Designing a minibinder against a probable chorismate pyruvate-lyase

A surface that mixes nonpolar side chains with charged loops sets a binder two tasks: to shield the nonpolar groups from water, and to leave the polar ones either solvated or paired. That was the problem posed by this target, a probable chorismate pyruvate-lyase from Pseudomonadota.

Target sequence: MTDFPSYPRGLWRSALPPAVVYDRHWARWAVGADSLTARLRAASSRFRVQLLGQRRAMPLRDEWRCLGMSGPAETLVREVLLICDEIPVVYAHTIVHPRSVALDWPFLKALGAQPLGHSLFADPRVQRGDFEFALLDARHPLVRRAHDALGDAPVAGTARLPARRSVFRRGASAMLVTEVFLPALAGFHPPR

Starting design, a 64-residue helical minibinder: MSEEELEELYDRIMKRAQKLFDKILKKYSGKNSKIVEALKRAMARFFLRMEDRFDELLDRLEER

The predicted pose of the binder on its target:
């Protein structure tokens, strides 16, 4: 890396951003005890995951400290679209601490296009941390990657996308799952 | 001012604005649902602009 690229780091907070609170549709999707995948299945006729890629890459500058890393180093990066009725509604970006991936998260190699949440919630040794929330600016790499995956550009006036993240821990290893809510999610209603 | 202090100040300002907006929404609760939904949209837009201003302030603090 010749220079650090300049991009907004996202303001990640434990409380819902106020703009999300007054847009109840986003607020209802952003919170809930059930997995996002289970809620999306319940809100649609067909649900599937599209694997965009799983590769080694450097984490974003607002991600690696969440994993307890002492400095930036390559992580295992998994990207997917969550698709309801053939409409992409969530872009998910997961980074995994580089230590002992095969030992701590063995399912990742064979996961393919299967939902990550099923494996995470099935393992009683996995502990989910509290959610953090942000309204990510259009310049944020996750927003750019989401639009790249959609094959589009930001729609007029949609510079920010709501996002949430949580750290999953198993022993000394950690995984950060970030979910970016795409505009089309507005057409779906979360179950009660 | 540190980034942490700016974030705390921003959080206090946003919470005060939310309390005011919640009082307004409560006053119209159960009356005209179209007015309530329009107010919510306007309030969301206000907070989106506040997010933009806060990001600008953070960017200036990181410039050296």
């Amino acid at each position: 890396m010749t220079d650090f690229p300049s991009y907004p780091r996202g303001l990640w907070r434990s409380a819902l951003p106020p703009a999300v609170v007054y847009d109840r549709h986003w607020a209802r999707w952003a919170v809930g005890a059930d997995s996002l995948t289970a809620r999306l299945r319940a809100a649609s006729s067909r649900f599937r995951v599209q694997l965009l890629g799983q590769r080694r890459a450097m984490p974003l500058r607002d991600e690696w400290r969440c994993l307890g890393m002492s400095g930036p180093a390559e992580t295992l990066v998994r990207e997917v679209l969550l698709i309801c009725d053939e409409i992409p509604v969530v872009y998910a970006h997961t980074i995994v601490h580089p230590r002992s991936v095969a030992l701590d998260w063995p399912f990742l190699k064979a996961l393919g296009a299967q939902p990550l949440g099923h494996s995470l919630f099935a393992d009683p040794r996995v502990q989910r941390g509290d959610f953090e929330f942000a309204l990510l600016d259009a310049r944020h790499p996750l927003v750019r990657r989401a639009h790249d995956a959609l094959g589009d550009a930001p729609v007029a006036g949609t510079a920010r996308l709501p996002a949430r993240r949580s750290v999953f821990r198993r022993g000394a290893s950690a995984m950060l799952v970030t979910e970016v809510f795409l505009p089309a999610l507005a057409g779906f209603h979360p179950p009660r | 001012m540190s980034e942490e202090e700016l974030e705390e100040l921003y959080d206090r300002i946003m919470k005060r604005a939310q309390k005011l907006f919640d009082k307004i929404l409560k006053k119209y609760s159960g009356k005209n649902s179209k007015i309530v939904e329009a107010l919510k949209r306007a309030m969301a837009r206000f907070f989106l602009r506040m997010e933009d201003r806060f990001d600008e302030l953070l960017d200036r603090l990181e410039e050296r």

Every structure and outcome here was predicted by computation, and no binding was measured. A script chose the changes and applied them to the best design so far, called the baseline. The first baseline was the starting design, which had no reliable placement on the target.

1. D22F/F47V scored below the baseline. The changes put an aromatic ring in place of an acid on the binder's first helix and removed a ring from its second. Neither design could be placed with confidence, so no contacts explained the difference, and both changes were dropped.

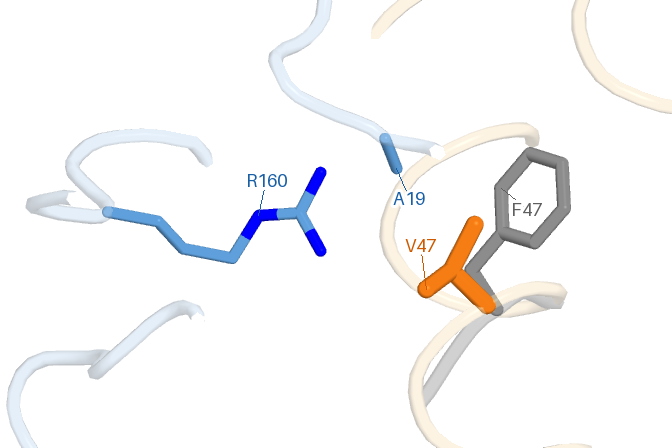
F47V near target A19 and R160, with the old binder laid onto the new pose, the old side chain in gray, the new one in orange and target residues in blue. The close-ups each come from a single predicted structure, whose polar contacts are dashed; the description keeps to bonds found in a majority of the models.

2. With E51D, predicted affinity decreased. Aspartate preserved the negative charge on the second helix but shortened its reach by one carbon. The binding mode remained undefined, leaving the cause unclear, and binder E51 stayed.

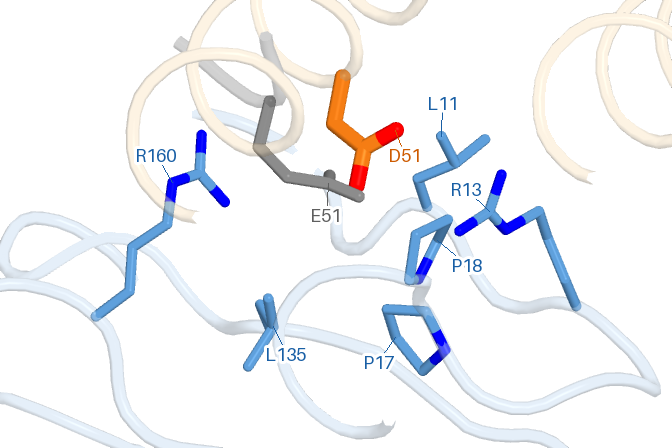
E51D with target L11, R13, P17, P18, L135 and R160.

3. A44L produced a large increase in predicted affinity. The binder now took up a well-defined position, with its new leucine, on the second helix, resting against target A19. In this background, the larger nonpolar side chain may have met the target's methyl group more snugly than alanine could. This design became the baseline.

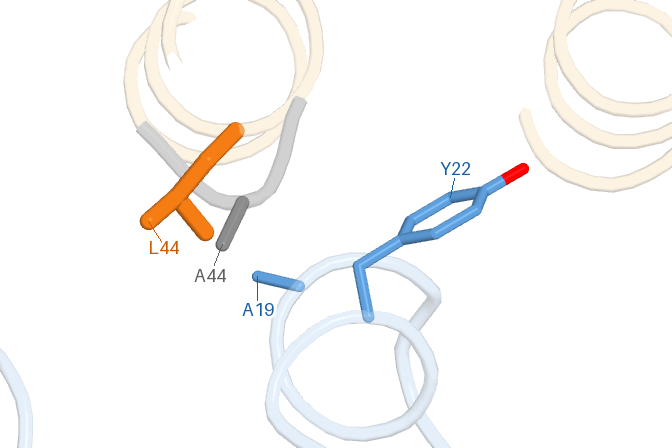
A44L with target A19 and Y22.

4. Y10M/L44A underperformed in silico. Binder Y10 had lain against target L11 and R13, whereas methionine only grazed L11. Binder E7 also traded its salt bridge with target R13 for contact with L11. Alanine at binder position 44 still touched target A19, so leucine was not essential for that contact. The cost could not be divided between the changes, and neither was kept.

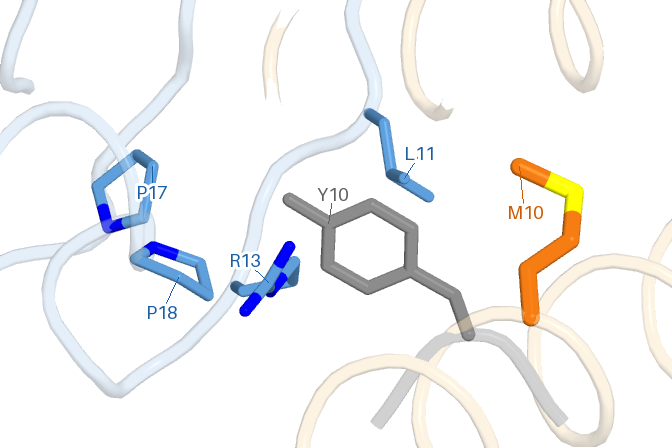
Y10M with target L11, R13, P17 and P18.

5. L44S sharply reduced predicted binding. Leucine had covered target A19, and with the small, polar serine the binder no longer had a dependable placement. This baseline seemed to rely heavily on that nonpolar contact, and it was left as it was.

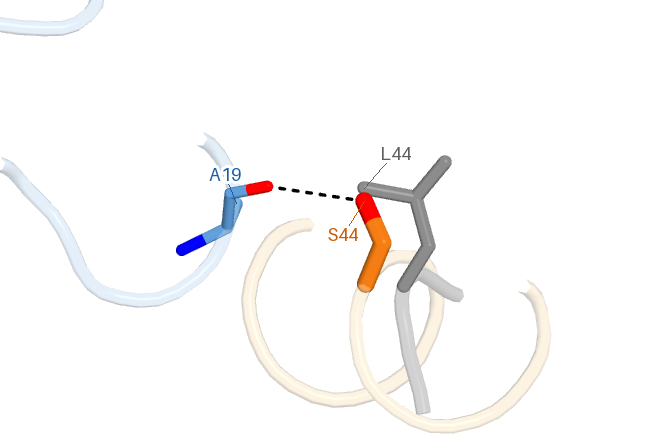
L44S with target A19.

6. The M43F design was expected to be a weaker binder. Binder M43 had leaned on target Y22, but phenylalanine found no consistent partner, and binder Q18 lost both its packing and its backbone hydrogen bond with that tyrosine. A rigid ring probably fitted the space less well than flexible methionine, which was retained.

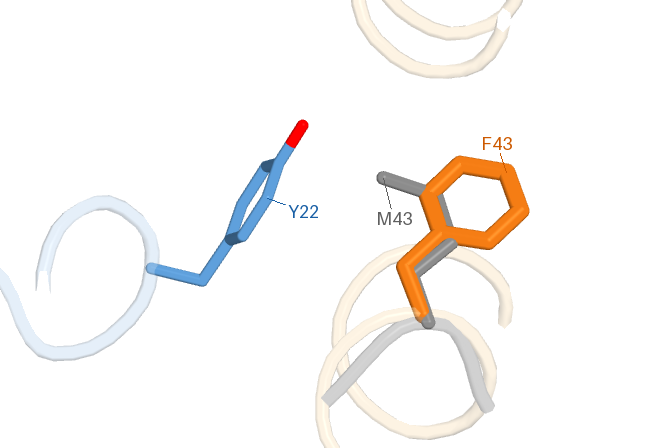
M43F with target Y22.

7. F54V scored far below the baseline. Binder F54 had only brushed target L11, yet with valine the position of the whole binder became uncertain. So light a contact did not explain the loss. The ring might have supported the binder's own fold, and valine is also a poor helix former. The change was discarded.

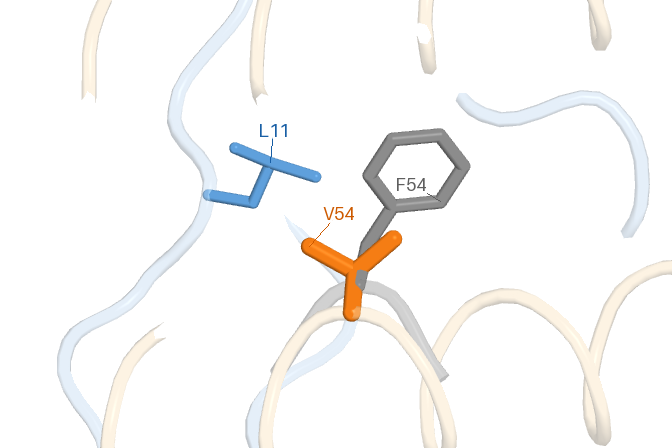
F54V with target L11.

8. For D11E/M14R/F54S, predicted affinity decreased steeply. In the baseline, binder D11 had formed a salt bridge with target R13, and binder M14 had rested on target P18. The new design had no trustworthy placement. An arginine near an already basic loop or the removal of binder F54 could have contributed, but no single cause was isolated. All three changes were dropped.

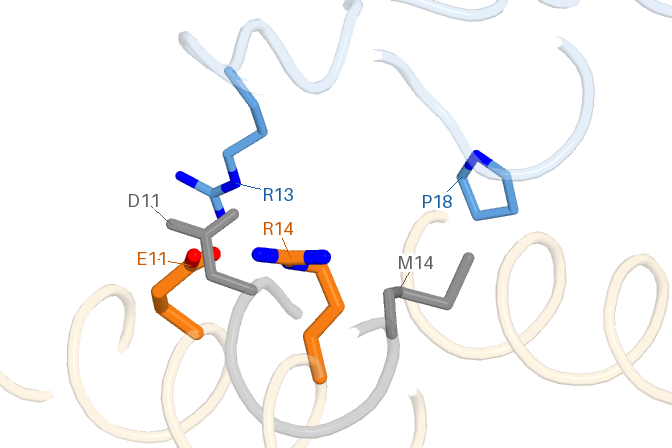
M14R and D11E with target R13 and P18.

9. Y10N/L44F underperformed in silico by a wide margin. Binder Y10 had contacted target L11 and R13, and binder L44 target A19, but now no clear binding mode emerged. Asparagine may have been too short to replace tyrosine, or phenylalanine too bulky to replace leucine. The baseline remained the A44L design.

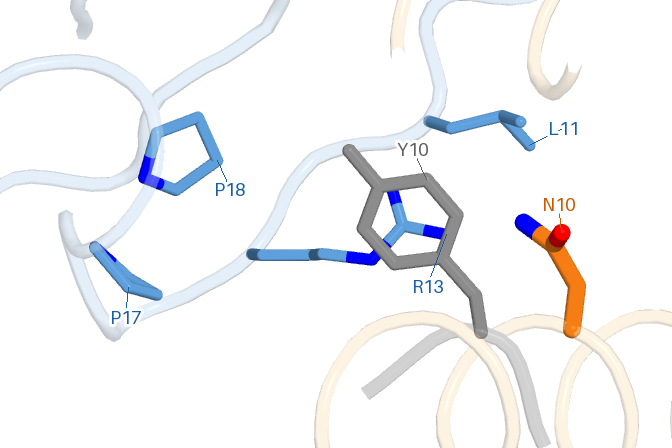
Y10N with target L11, R13, P17 and P18.

10. K15R/M43F/E51D reduced predicted binding. The binder shifted, and its R15 made a hydrogen bond to target S14 and touched A15, where lysine had made no lasting contact. Binder position 51 left target L135 and R160 for L11 and a salt bridge with R13. Meanwhile binder E7 lost its salt bridges to target R9 and R13, and binder F43 again failed to engage target Y22. The new contacts apparently did not repay the losses, and none of the changes was kept.

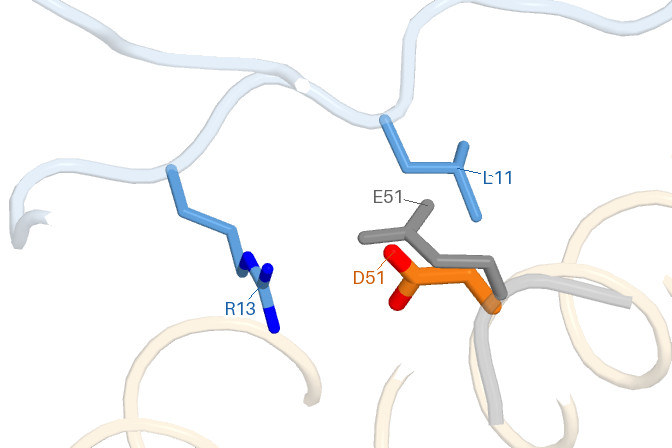
E51D with target L11 and R13, the old binder laid onto the new pose.

11. K40R/L44S/L58Y increased predicted affinity. Binder K40 had lacked a regular partner, but arginine formed hydrogen bonds to the backbone of target V21 and Y22, despite the nearby positive charge of target R24. Binder S44 kept the contact with target A19, added a hydrogen bond to its backbone and touched target Y22. Binder position 58 moved from target R9 and L11 to P8. Elsewhere, binder F21 met target Y22, and binder E37 paired with target R24.

Serine alone had been very costly in design 5, so its effect depended on its companions. They may have held the helix where a short hydroxyl side chain could reach the target backbone. All three changes entered the baseline.

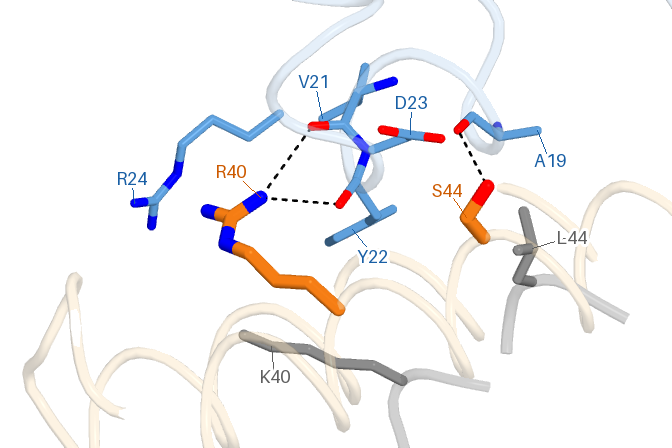
L44S and K40R with target A19, V21, Y22, D23 and R24.

12. E3K/Q18M outperformed the baseline in silico. Binder M18 preserved glutamine's contacts with target P18 and Y22 and also reached V21. The hydrogen bond to target Y22 survived, since it came from the binder's backbone. Binder E3 had only skimmed target P8, and lysine made no persistent contact. A better nonpolar match at position 18 was the likelier explanation, although it was not tested alone. Both changes were carried forward.

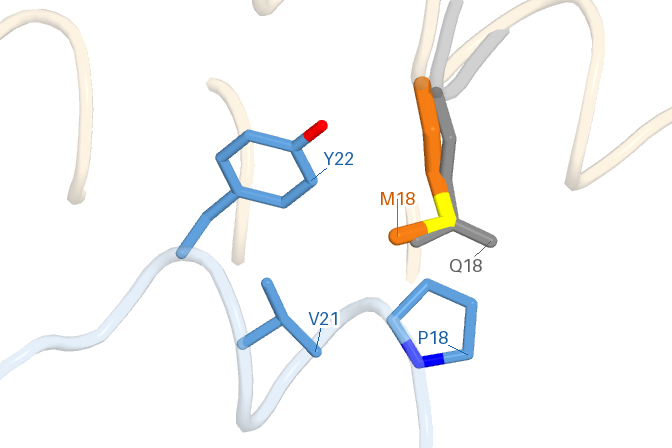
Q18M with target P18, V21 and Y22.

13. E62N left predicted binding essentially unchanged. Binder E62, near the end of the second helix, had made only marginal contact with target P8, and asparagine had no settled partner. The position appeared to contribute little, and the baseline kept its glutamate.

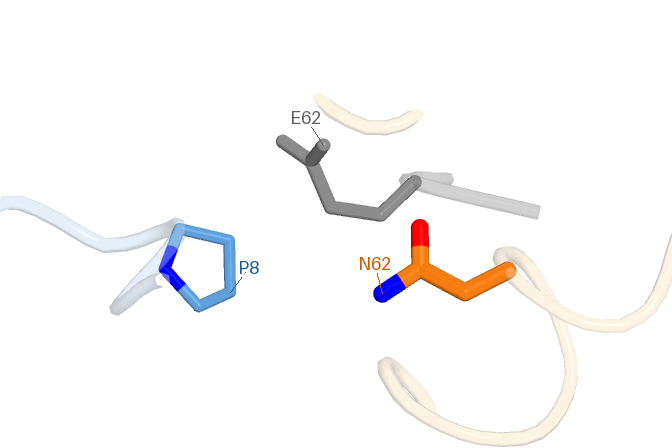
E62N with target P8.

14. With S44A/Y58L, the design was expected to bind more weakly. Binder A44 still sat against target A19 and Y22 but had no hydroxyl to bond to the A19 backbone. In the current baseline, binder Y58 lay against target P8 and R9 and formed a hydrogen bond to the P8 backbone, and leucine kept none of these contacts. Either loss could have mattered, and both changes were rejected.

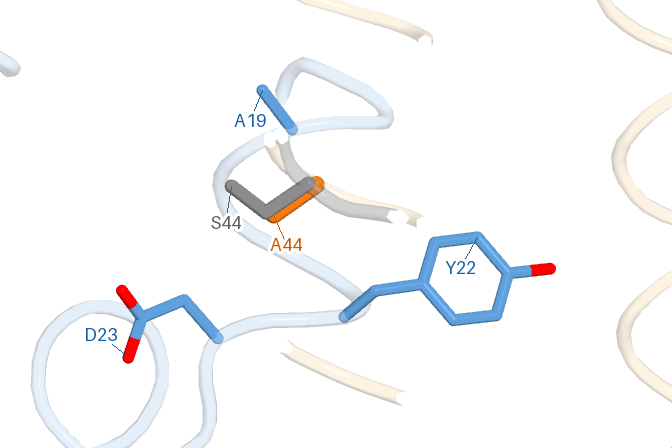
S44A with target A19, Y22 and D23.

15. D59R scored about level with the baseline. Binder D59 had formed a salt bridge with target R139, and arginine put a like charge there instead. Binder D55 also lost its bridge to that residue. These ion pairs seemed to be worth little, perhaps because water screened them. The change was not adopted.

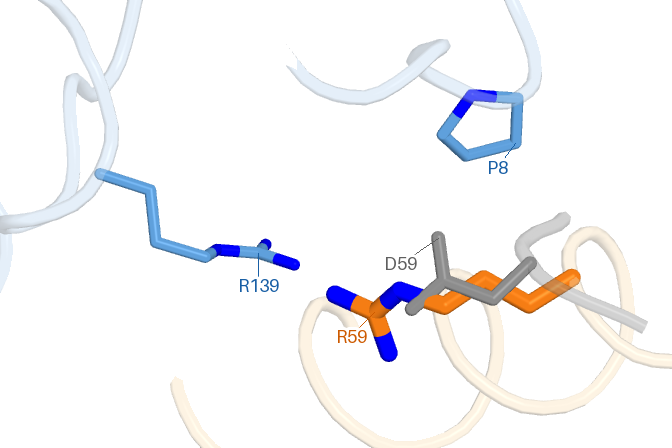
D59R with target P8 and R139.

16. M14E improved predicted binding. Glutamate maintained methionine's contact with target P18 and added a salt bridge to target R9, suggesting that its carbon stem served the proline while its charged tip served the arginine. Binder Y10 moved from target R13 to R9, binder E7 and F54 gained contact with target P8, and binder M18 lost touch with target V21. The change was kept.

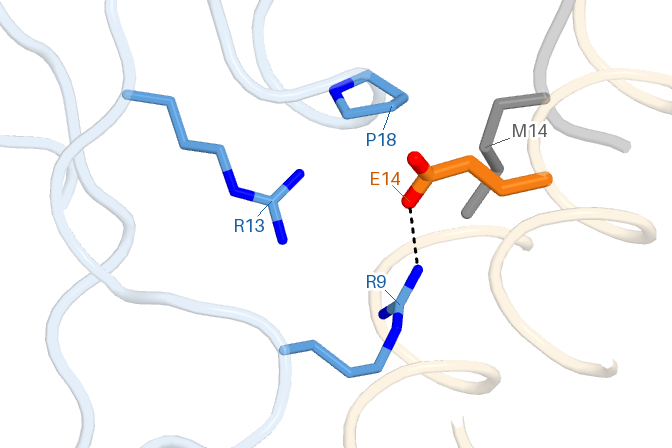
M14E with target R9, R13 and P18.

Design 16 was the best overall. It carried E3K/M14E/Q18M/K40R/A44S/L58Y relative to the start, scored far above it and had a confidently predicted interface.

Final sequence: MSKEELEELYDRIEKRAMKLFDKILKKYSGKNSKIVEALRRAMSRFFLRMEDRFDELYDRLEER

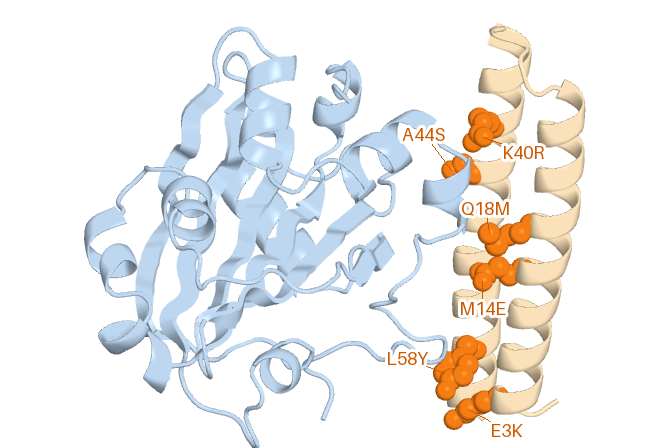
The whole final complex, with the target in pale blue, the binder in pale orange and the side chains that differ from the start as orange spheres.

The predictions favored a largely nonpolar cradle around target P18, A19 and Y22. Binder M18, F21, L25, M43 and F47 gathered around the tyrosine, binder D22 formed a hydrogen bond to it, and binder L48 covered the alanine. Flexible methionine suited position 43 and was part of a favorable pair of changes at position 18. Beside this cradle, the predictions favored hydrogen-bond donors that reached the target backbone, binder R40 and S44, together with a tyrosine at position 58 against target P8. Those three were supported only as a group.

Around target R9, the favored design offered the acids D11, E14 and E51 and the rings of Y10 and F54. The clearest evidence among the acids was for E14, which could both pack and pair its charge. Binder D52 and D55 paired with target R160, whereas salt bridges to target R139 and the side chain at binder position 62 appeared to matter little.

The predictions argued against phenylalanine at binder position 43, a small side chain at 54, and serine at 44 without its accompanying changes. They also disfavored shortening E51 and, less certainly because other changes came with them, removing the rings at binder positions 10, 47 and 58.